Mutating a minibinder against a Streptomyces transferase

The surface this binder covers on its target, a Streptomyces transferase, is made of strands and neighbouring loops, with hydrophobic side chains lying among several arginines. The binder is a 69-residue miniprotein. All structures and outcomes here are computed, with no measured affinity behind them.

Target sequence: MTTLAPQPAPRHTDEYAATPPRADCVADSAGGLTFDITGSARAGAAYLVLRRRGSEDEVCLPLTPAADGRLRAVLPSGVELPEGRWNAYAQPADGAPQRMVPGVNDLRSLVDRVPDAAAGHVAVRIPYATRHGNLTVRSWLRAPHAEAGELYV

Starting binder: MKNIKRGLLFEYEDNLYIILIDKDGKKYPAQIDPSSSGFVPIPLEEIEKIIEKAKKEGDLNLIPVIVRR

A model of the two together, with the target as the first chain:
């Protein structure tokens, strides 16, 4: 076996040398996110950690069991996530956090609904793949204007 | 209203782009712009140039997006 990248262990078809933690995400129109996590490396993870680029800021979301062996984390719309780019990690109770990769994004609720204008600015949190293929969440506020509805097809 | 079935989301040079795709396969590219009210339509030719540049640089990572009922 020959590789150009560092290999911490011999290349082998081991289950624990496995796929990185992968999140399928659901985003709603109020800024809430749900993450459903798979991949063999998610085993033993206790938290999903969002870490803001360029700072020490973290948001830790507890993982709970979900259907078919997945783990679930929820970022409620009421939890503050300052504007920025937030890198996602699966954090085991014992061990180093593992950088997550993105799965499928479900944006149906974001596309279908105009956010509540009475609450002022609307938080928008969108999971995406970085140029390195890793899961990051972009967070920002947008003004609650009627033109937002014209962009939904 | 168009019957959008799916989309593709990607980042390039710190901008987020989404390509919404209707039931007939027609594409509606947009930039997701934090300074505006949401999705800003962009010309198909422009998104094609961006995708070409991202592919050439090895920086294209597309995420499937579900946008149906």
């Amino acid at each position: 076996m020959t590789t150009l990248a560092p290999q911490p262990a011999p290349r082998h078809t081991d289950e624990y040398a496995a796929t990185p933690p992968r999140a399928d995400c659901v985003a709603d129109s109020a800024g809430g996110l749900t993450f459903d996590i798979t991949g063999s490396a998610r085993a033993g993870a206790a938290y999903l950690v969002l870490r803001r680029r360029g700072s020490e800021d973290e948001v830790c979301l507890p993982l709970t069991p979900a259907a078919d062996g997945r783990l679930r984390a929820v970022l409620p719309s009421g939890v503050e996530l300052p504007e920025g780019r937030w890198n996602a990690y699966a954090q085991p109770a014992d061990g180093a956090p593992q950088r997550m990769v993105p799965g499928v994004n479900d944006l149906r609720s974001l596309v279908d609904r105009v956010p509540d204008a009475a609450a002022g600015h609307v938080a928008v949190r969108i999971p995406y793949a970085t140029r390195h293929g890793n899961l990051t969440v972009r967070s920002w506020l947008r003004a609650p204007h009627a033109e937002a509805g014209e962009l939904y097809v | 209203m168009k019957n959008i079935k799916r989309g593709l989301l990607f980042e390039y040079e710190d901008n987020l782009y989404i390509i919404l795709i209707d039931k007939d396969g027609k594409k509606y590219p947009a930039q997701i712009d934090p300074s505006s009210s949401g999705f800003v339509p962009i010309p198909l030719e422009e998104i094609e140039k961006i995708i070409e540049k991202a592919k050439k640089e090895g920086d294209l990572n597309l995420i499937p997006v579900i946008v149906r009922r």

At the start, the binder's fifth strand pairs through its backbone with the target's N105, L107 and R108. The binder's L9, E11 and L16 gather around the target's Y128, while its E11 and D14 form salt bridges with the target's R85. Each round mutates the best design so far and is judged against it.

Round 1. S to K at position 35 is predicted to be neutral. The serine, in a binder loop, has no consistent contact with the target, and the lysine only grazes the target's E83 and L141. Its added charge apparently finds no firm partner, and the starting design stays.

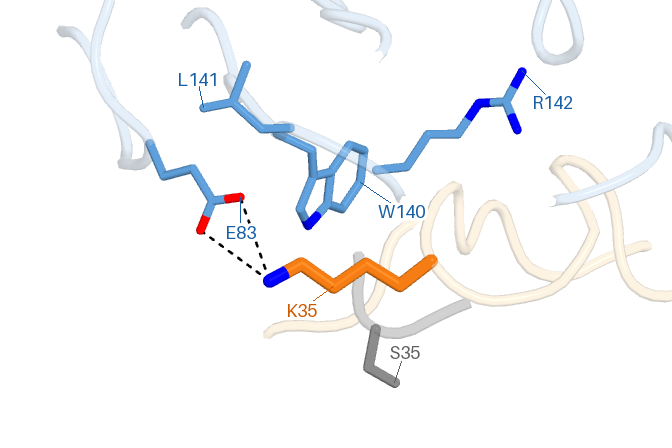
S to K at position 35 near target E83, W140, L141 and R142, with the old side chain gray, the new one orange and target residues blue. Dashes in these pictures mark polar contacts in a single prediction; a bond that most other predictions lack is treated as absent in the text.

Round 2. With E to Q at position 11 and F to S at position 39, predicted affinity falls steeply. The variant has no reliable pose from which to read contacts. Glutamine removes the charge that paired with the target's R85, and serine removes the fourth-strand ring that lay against the target's L151. Either loss could be responsible.

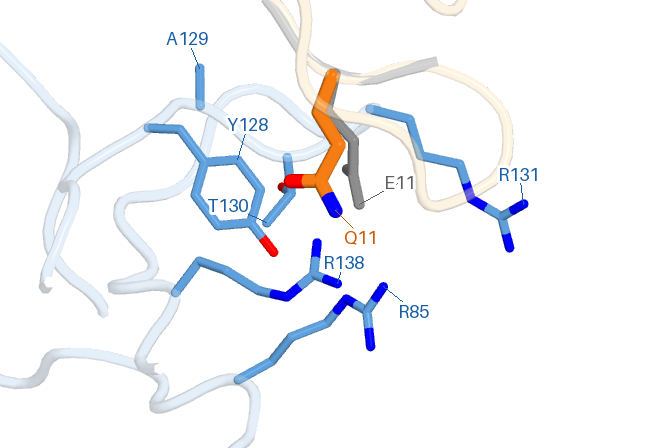
E to Q at position 11, overlaid on the earlier pose, with target R85, Y128 and R131.

Round 3. I to V at position 63, together with R to Y at position 69, ranks far higher. On the fifth strand, the shorter valine keeps the isoleucine's contacts with the target's P102 and Y128 and adds N105 and A129. The terminal tyrosine rests on the target's V111, whereas the arginine merely brushed the like-charged target R108. The binder's E11 also gains a hydrogen bond to the target's Y128. A closer fit and less repulsion are both plausible reasons, and both mutations carry forward.

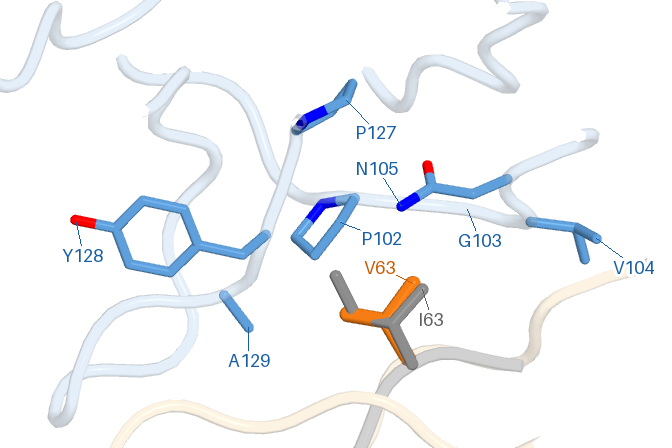
I to V at position 63, with target P102, N105, Y128 and A129.

Round 4. E to I at position 11 is predicted to be strongly deleterious, and the binder can no longer be placed with confidence. This first-strand glutamate had leaned on the target's Y128, hydrogen-bonded to it and paired with the target's R85. Isoleucine can pack but offers neither polar interaction, which suggests that hydrophobic bulk alone is insufficient here.

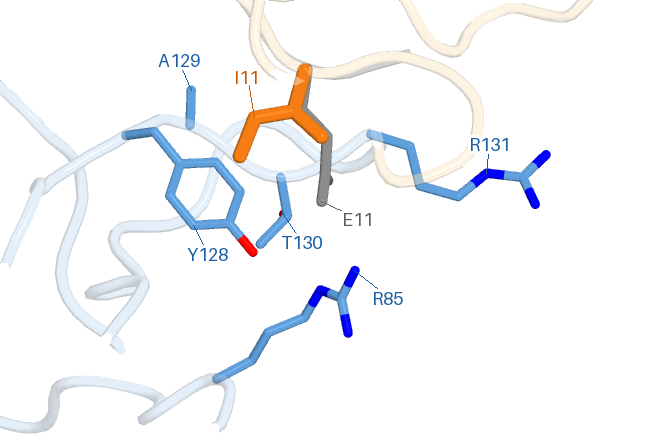
E to I at position 11, overlaid on the earlier pose, with target R85, Y128 and R131.

Round 5. Predicted affinity rises with V to T at position 65. Threonine keeps the valine's contact with the target's L107 and also lies against the target's N105. Its branched shape suits a strand, and its hydroxyl probably suits the neighbouring amide. The binder's E11 loses its salt bridge and its hydrogen bond in this model, so those particular bonds seem dispensable even if the glutamate is not. This becomes the best design so far.

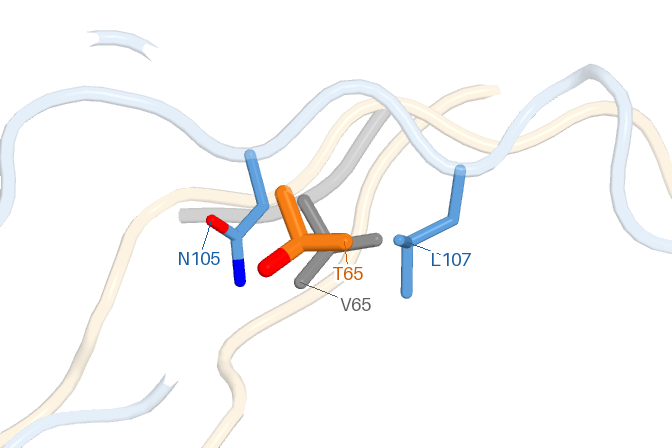
V to T at position 65, with target N105 and L107.

Round 6. Combining S to K at position 35 with R to H at position 68 leaves the ranking about level. The lysine again stays peripheral, just reaching the target's A146. Histidine retains the arginine's packing on the target's R108, hydrogen-bonds to the target's D106 and pairs through its backbone with the target's L107. These attractive contacts bring no clear predicted gain, and neither mutation is kept.

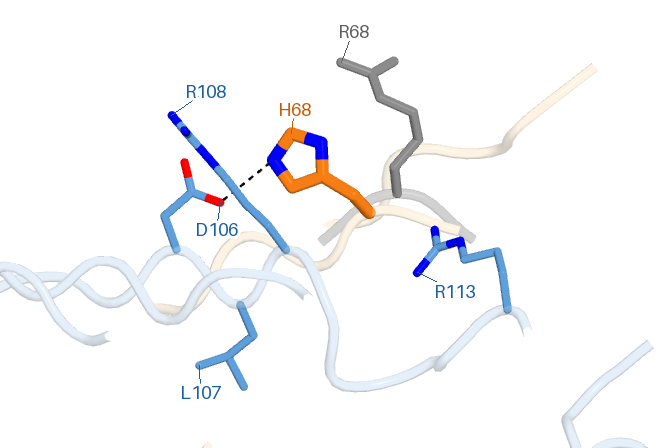
R to H at position 68, with target D106, L107 and R108.

Round 7. The variant with D to N at position 14 and G to P at position 58 ranks far lower. Both are loop positions. Asparagine keeps the hydrogen bond to the target's R138 that involves the backbone, but loses the aspartate's packing and salt bridge with the target's R85, although the binder's E11 resumes that pairing. Proline gives up the glycine's faint contact with the target's R131. Lost charge or a strained loop could each explain the fall.

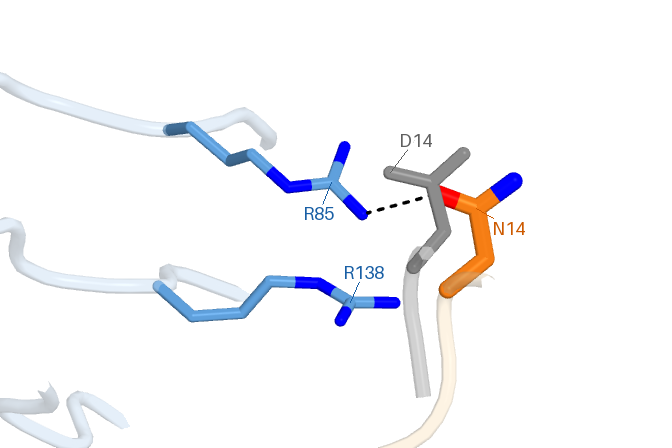
D to N at position 14, with target R85 and R138.

Round 8. D to Y at position 14, L to D at position 16, S to E at position 36 and V to A at position 63 are together predicted to be highly deleterious. No dependable pose emerges. The second-strand leucine had touched the target's I126, Y128, R138 and W140, a largely hydrophobic setting that should suit aspartate poorly. The set also removes the acid facing the target's R85, shrinks the side chain on its P102 and alters a loop residue bonded to its R142, so the cause cannot be narrowed down.

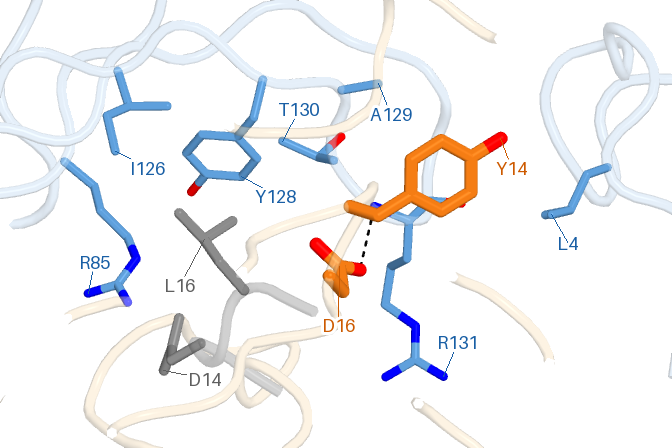
L to D at position 16 and D to Y at position 14, with target R85, I126 and Y128.

Round 9. Predicted affinity hardly moves with L to M at position 9, S to G at position 36, S to T at position 37 and G to F at position 38. Methionine keeps the leucine's contact with the target's Y128 and extends to its I126, and phenylalanine finds the target's L110. Threonine stays marginal, while glycine loses the hydrogen bond to the target's R142. The binder's D14 trades its salt bridge with the target's R85 for a backbone hydrogen bond. Gains and losses may cancel, and the set is not adopted.

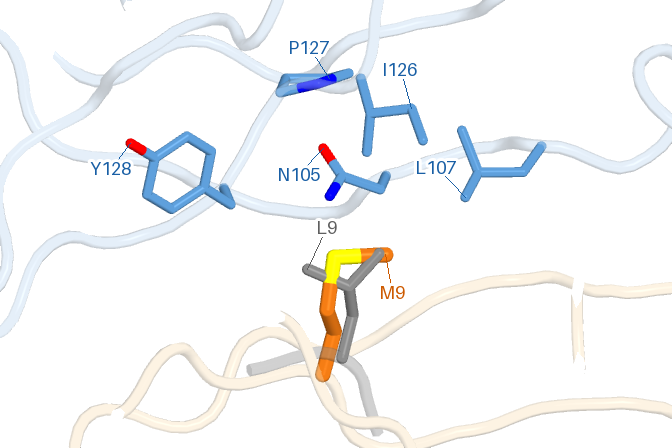
L to M at position 9, with target L107, I126 and Y128.

Round 10. A large drop in predicted affinity follows L to P at position 9, S to L at position 35, N to D at position 61 and V to I at position 67. The binder shifts, and proline touches more of the target than leucine did, adding L107, I126 and A129, though proline generally fits a strand badly. Aspartate loses the loop asparagine's hydrogen bonds to the backbone of the target's T130 and R131, perhaps because it cannot donate them as an amide can. The new residues at 35 and 67 make no lasting contact. No single mutation can be blamed.

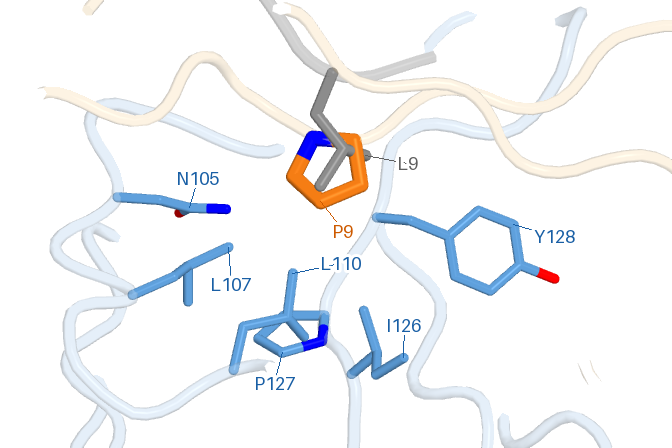
L to P at position 9, with target L107, I126 and Y128.

Round 11. D to V at position 59 plus R to H at position 68 ranks much lower, with no trustworthy pose. The binder's aspartate had rested on the target's R131, and its arginine on the target's R108. Histidine was tolerated in round 6, which casts suspicion on the valine, but there it was accompanied by lysine at 35.

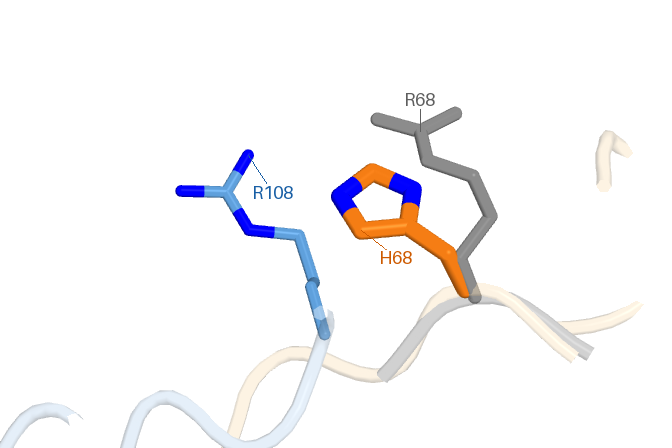
R to H at position 68, overlaid on the earlier pose, with target R108.

Round 12. S to K at position 35, S to G at position 37, D to V at position 59 and R to H at position 68 are jointly predicted to be beneficial. The binder moves, with lysine skimming the target's W140 and glycine its V124, I126 and W140. Valine packs on the target's R131, and histidine repeats its round 6 contacts. The binder's E11 now hydrogen-bonds to the backbone of the target's R131, its Y28 meets the target's Y152, and its D14 exchanges the salt bridge for a backbone hydrogen bond. Adding the mutations at 35 and 37 thus rescues the pair from round 11, possibly because glycine lets the binder reseat, though it is never tested alone. All four carry forward.

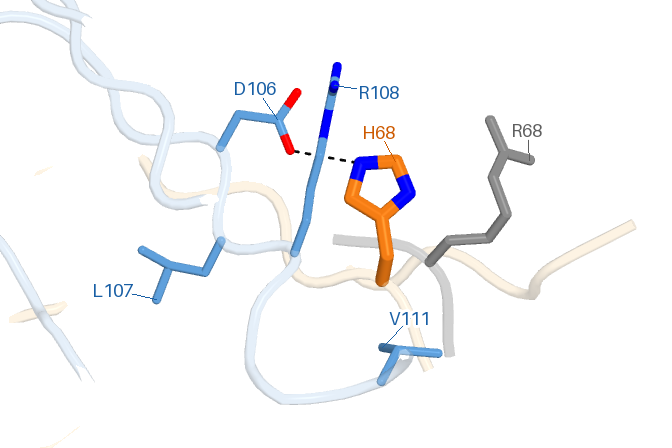
R to H at position 68, with target D106, L107, R108 and V111.

Round 13. Predicted affinity falls sharply with L to Y at position 9, L to W at position 20, A to Y at position 30 and N to L at position 61. The pose is too uncertain to interpret. Three larger rings may crowd the fold or the interface, especially as the binder's L20 had no regular target contact to build on. Leucine at 61 also lacks the amide suited to the backbone of the target's T130 and R131.

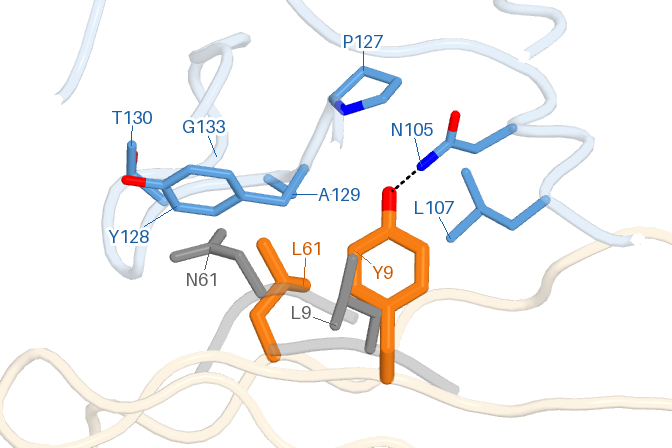
L to Y at position 9 and N to L at position 61, with target Y128, T130 and G133.

Round 14. K to W at position 35 ranks lower. Tryptophan packs against the target's R142, where lysine only skimmed its W140, but the binder shifts. Despite some new packing elsewhere, the binder's Y28 and P29 let go of the target's Y152, and its D14 loses the bond to the target's R85. The large ring seems to gain its contact at the expense of the overall fit.

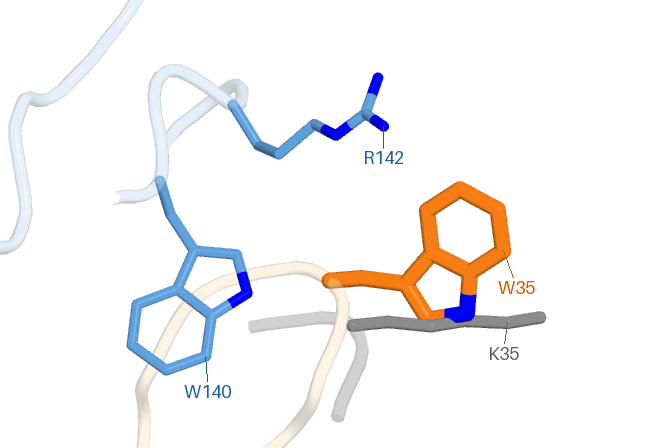
K to W at position 35, with target W140 and R142.

Round 15. The combination of K to F at position 2, E to R at position 11, D to K at position 14 and P to D at position 64 is predicted to be severely deleterious, and yields no convincing pose. Reversing both acids should place positive charge near the target's R85 and R131, making repulsion a likely contributor. The proline that packed on the target's V104 is lost too, while position 2 had no stable contact.

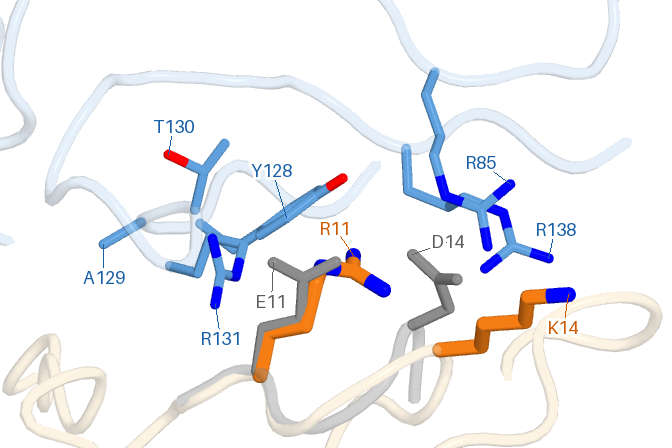
E to R at position 11 and D to K at position 14, overlaid on the earlier pose, with target R85, Y128, R131 and R138.

Round 16. Y to I at position 28 is predicted to be neutral. This third-strand residue exchanges packing on the target's Y152 for packing on its V153, which the binder's Y69 also reaches. The binder's P29 and P41 lose their hold on the target's Y152. One set of contacts apparently substitutes for the other, and the tyrosine stays.

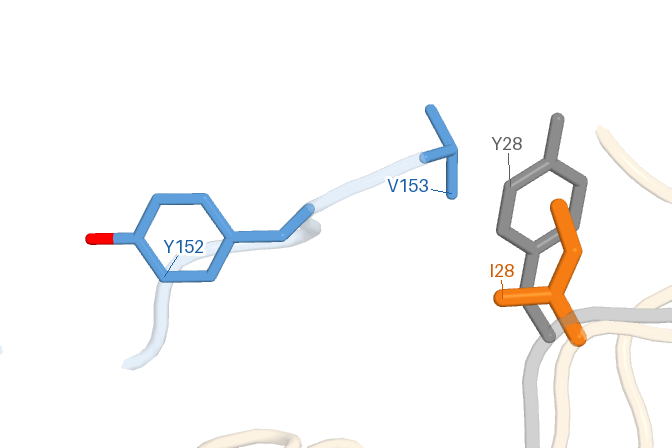
Y to I at position 28, with target Y152 and V153.

The best design overall comes from round 12 and ranks far above the start, with a confidently predicted interface. It carries K35, G37, V59, V63, T65, H68 and Y69.

Final binder: MKNIKRGLLFEYEDNLYIILIDKDGKKYPAQIDPKSGGFVPIPLEEIEKIIEKAKKEGVLNLVPTIVHY

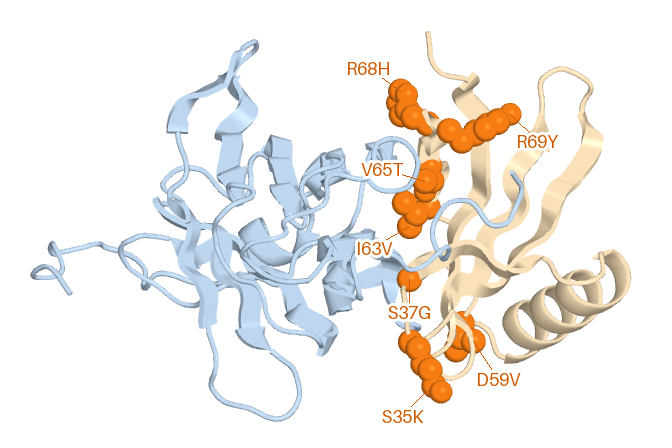
The final complex, with the target pale blue, the binder pale orange and side chains that differ from the start as orange spheres.

For this target, the predictions favor a binder strand paired with the target's N105 to L107. Along it, the binder has a compact hydrophobic residue at 63, proline at 64 against the target's V104, and threonine at 65, which in the final model hydrogen-bonds to the target's N105. Threonine is the only gain isolated by a single mutation. Histidine at 68 fits beside the target's D106, but its benefit cannot be separated from those of its companions.

The favored designs also cover the target's Y128 with aliphatic side chains at binder positions 9 and 16, and its I126 and W140 with the binder's I32. They keep acids at 11 and 14, even when salt bridges come and go, and asparagine at 61 against the backbone of the target's T130 and R131. Every variant replacing one of those three ranks far lower, though only position 11 is tested alone. The predictions argue against a hydrophobic residue at 11 and tryptophan at 35 and, less directly, against charge at 16, positive charge at 11 and 14, and valine at 59 without the accompanying mutations at 35 and 37.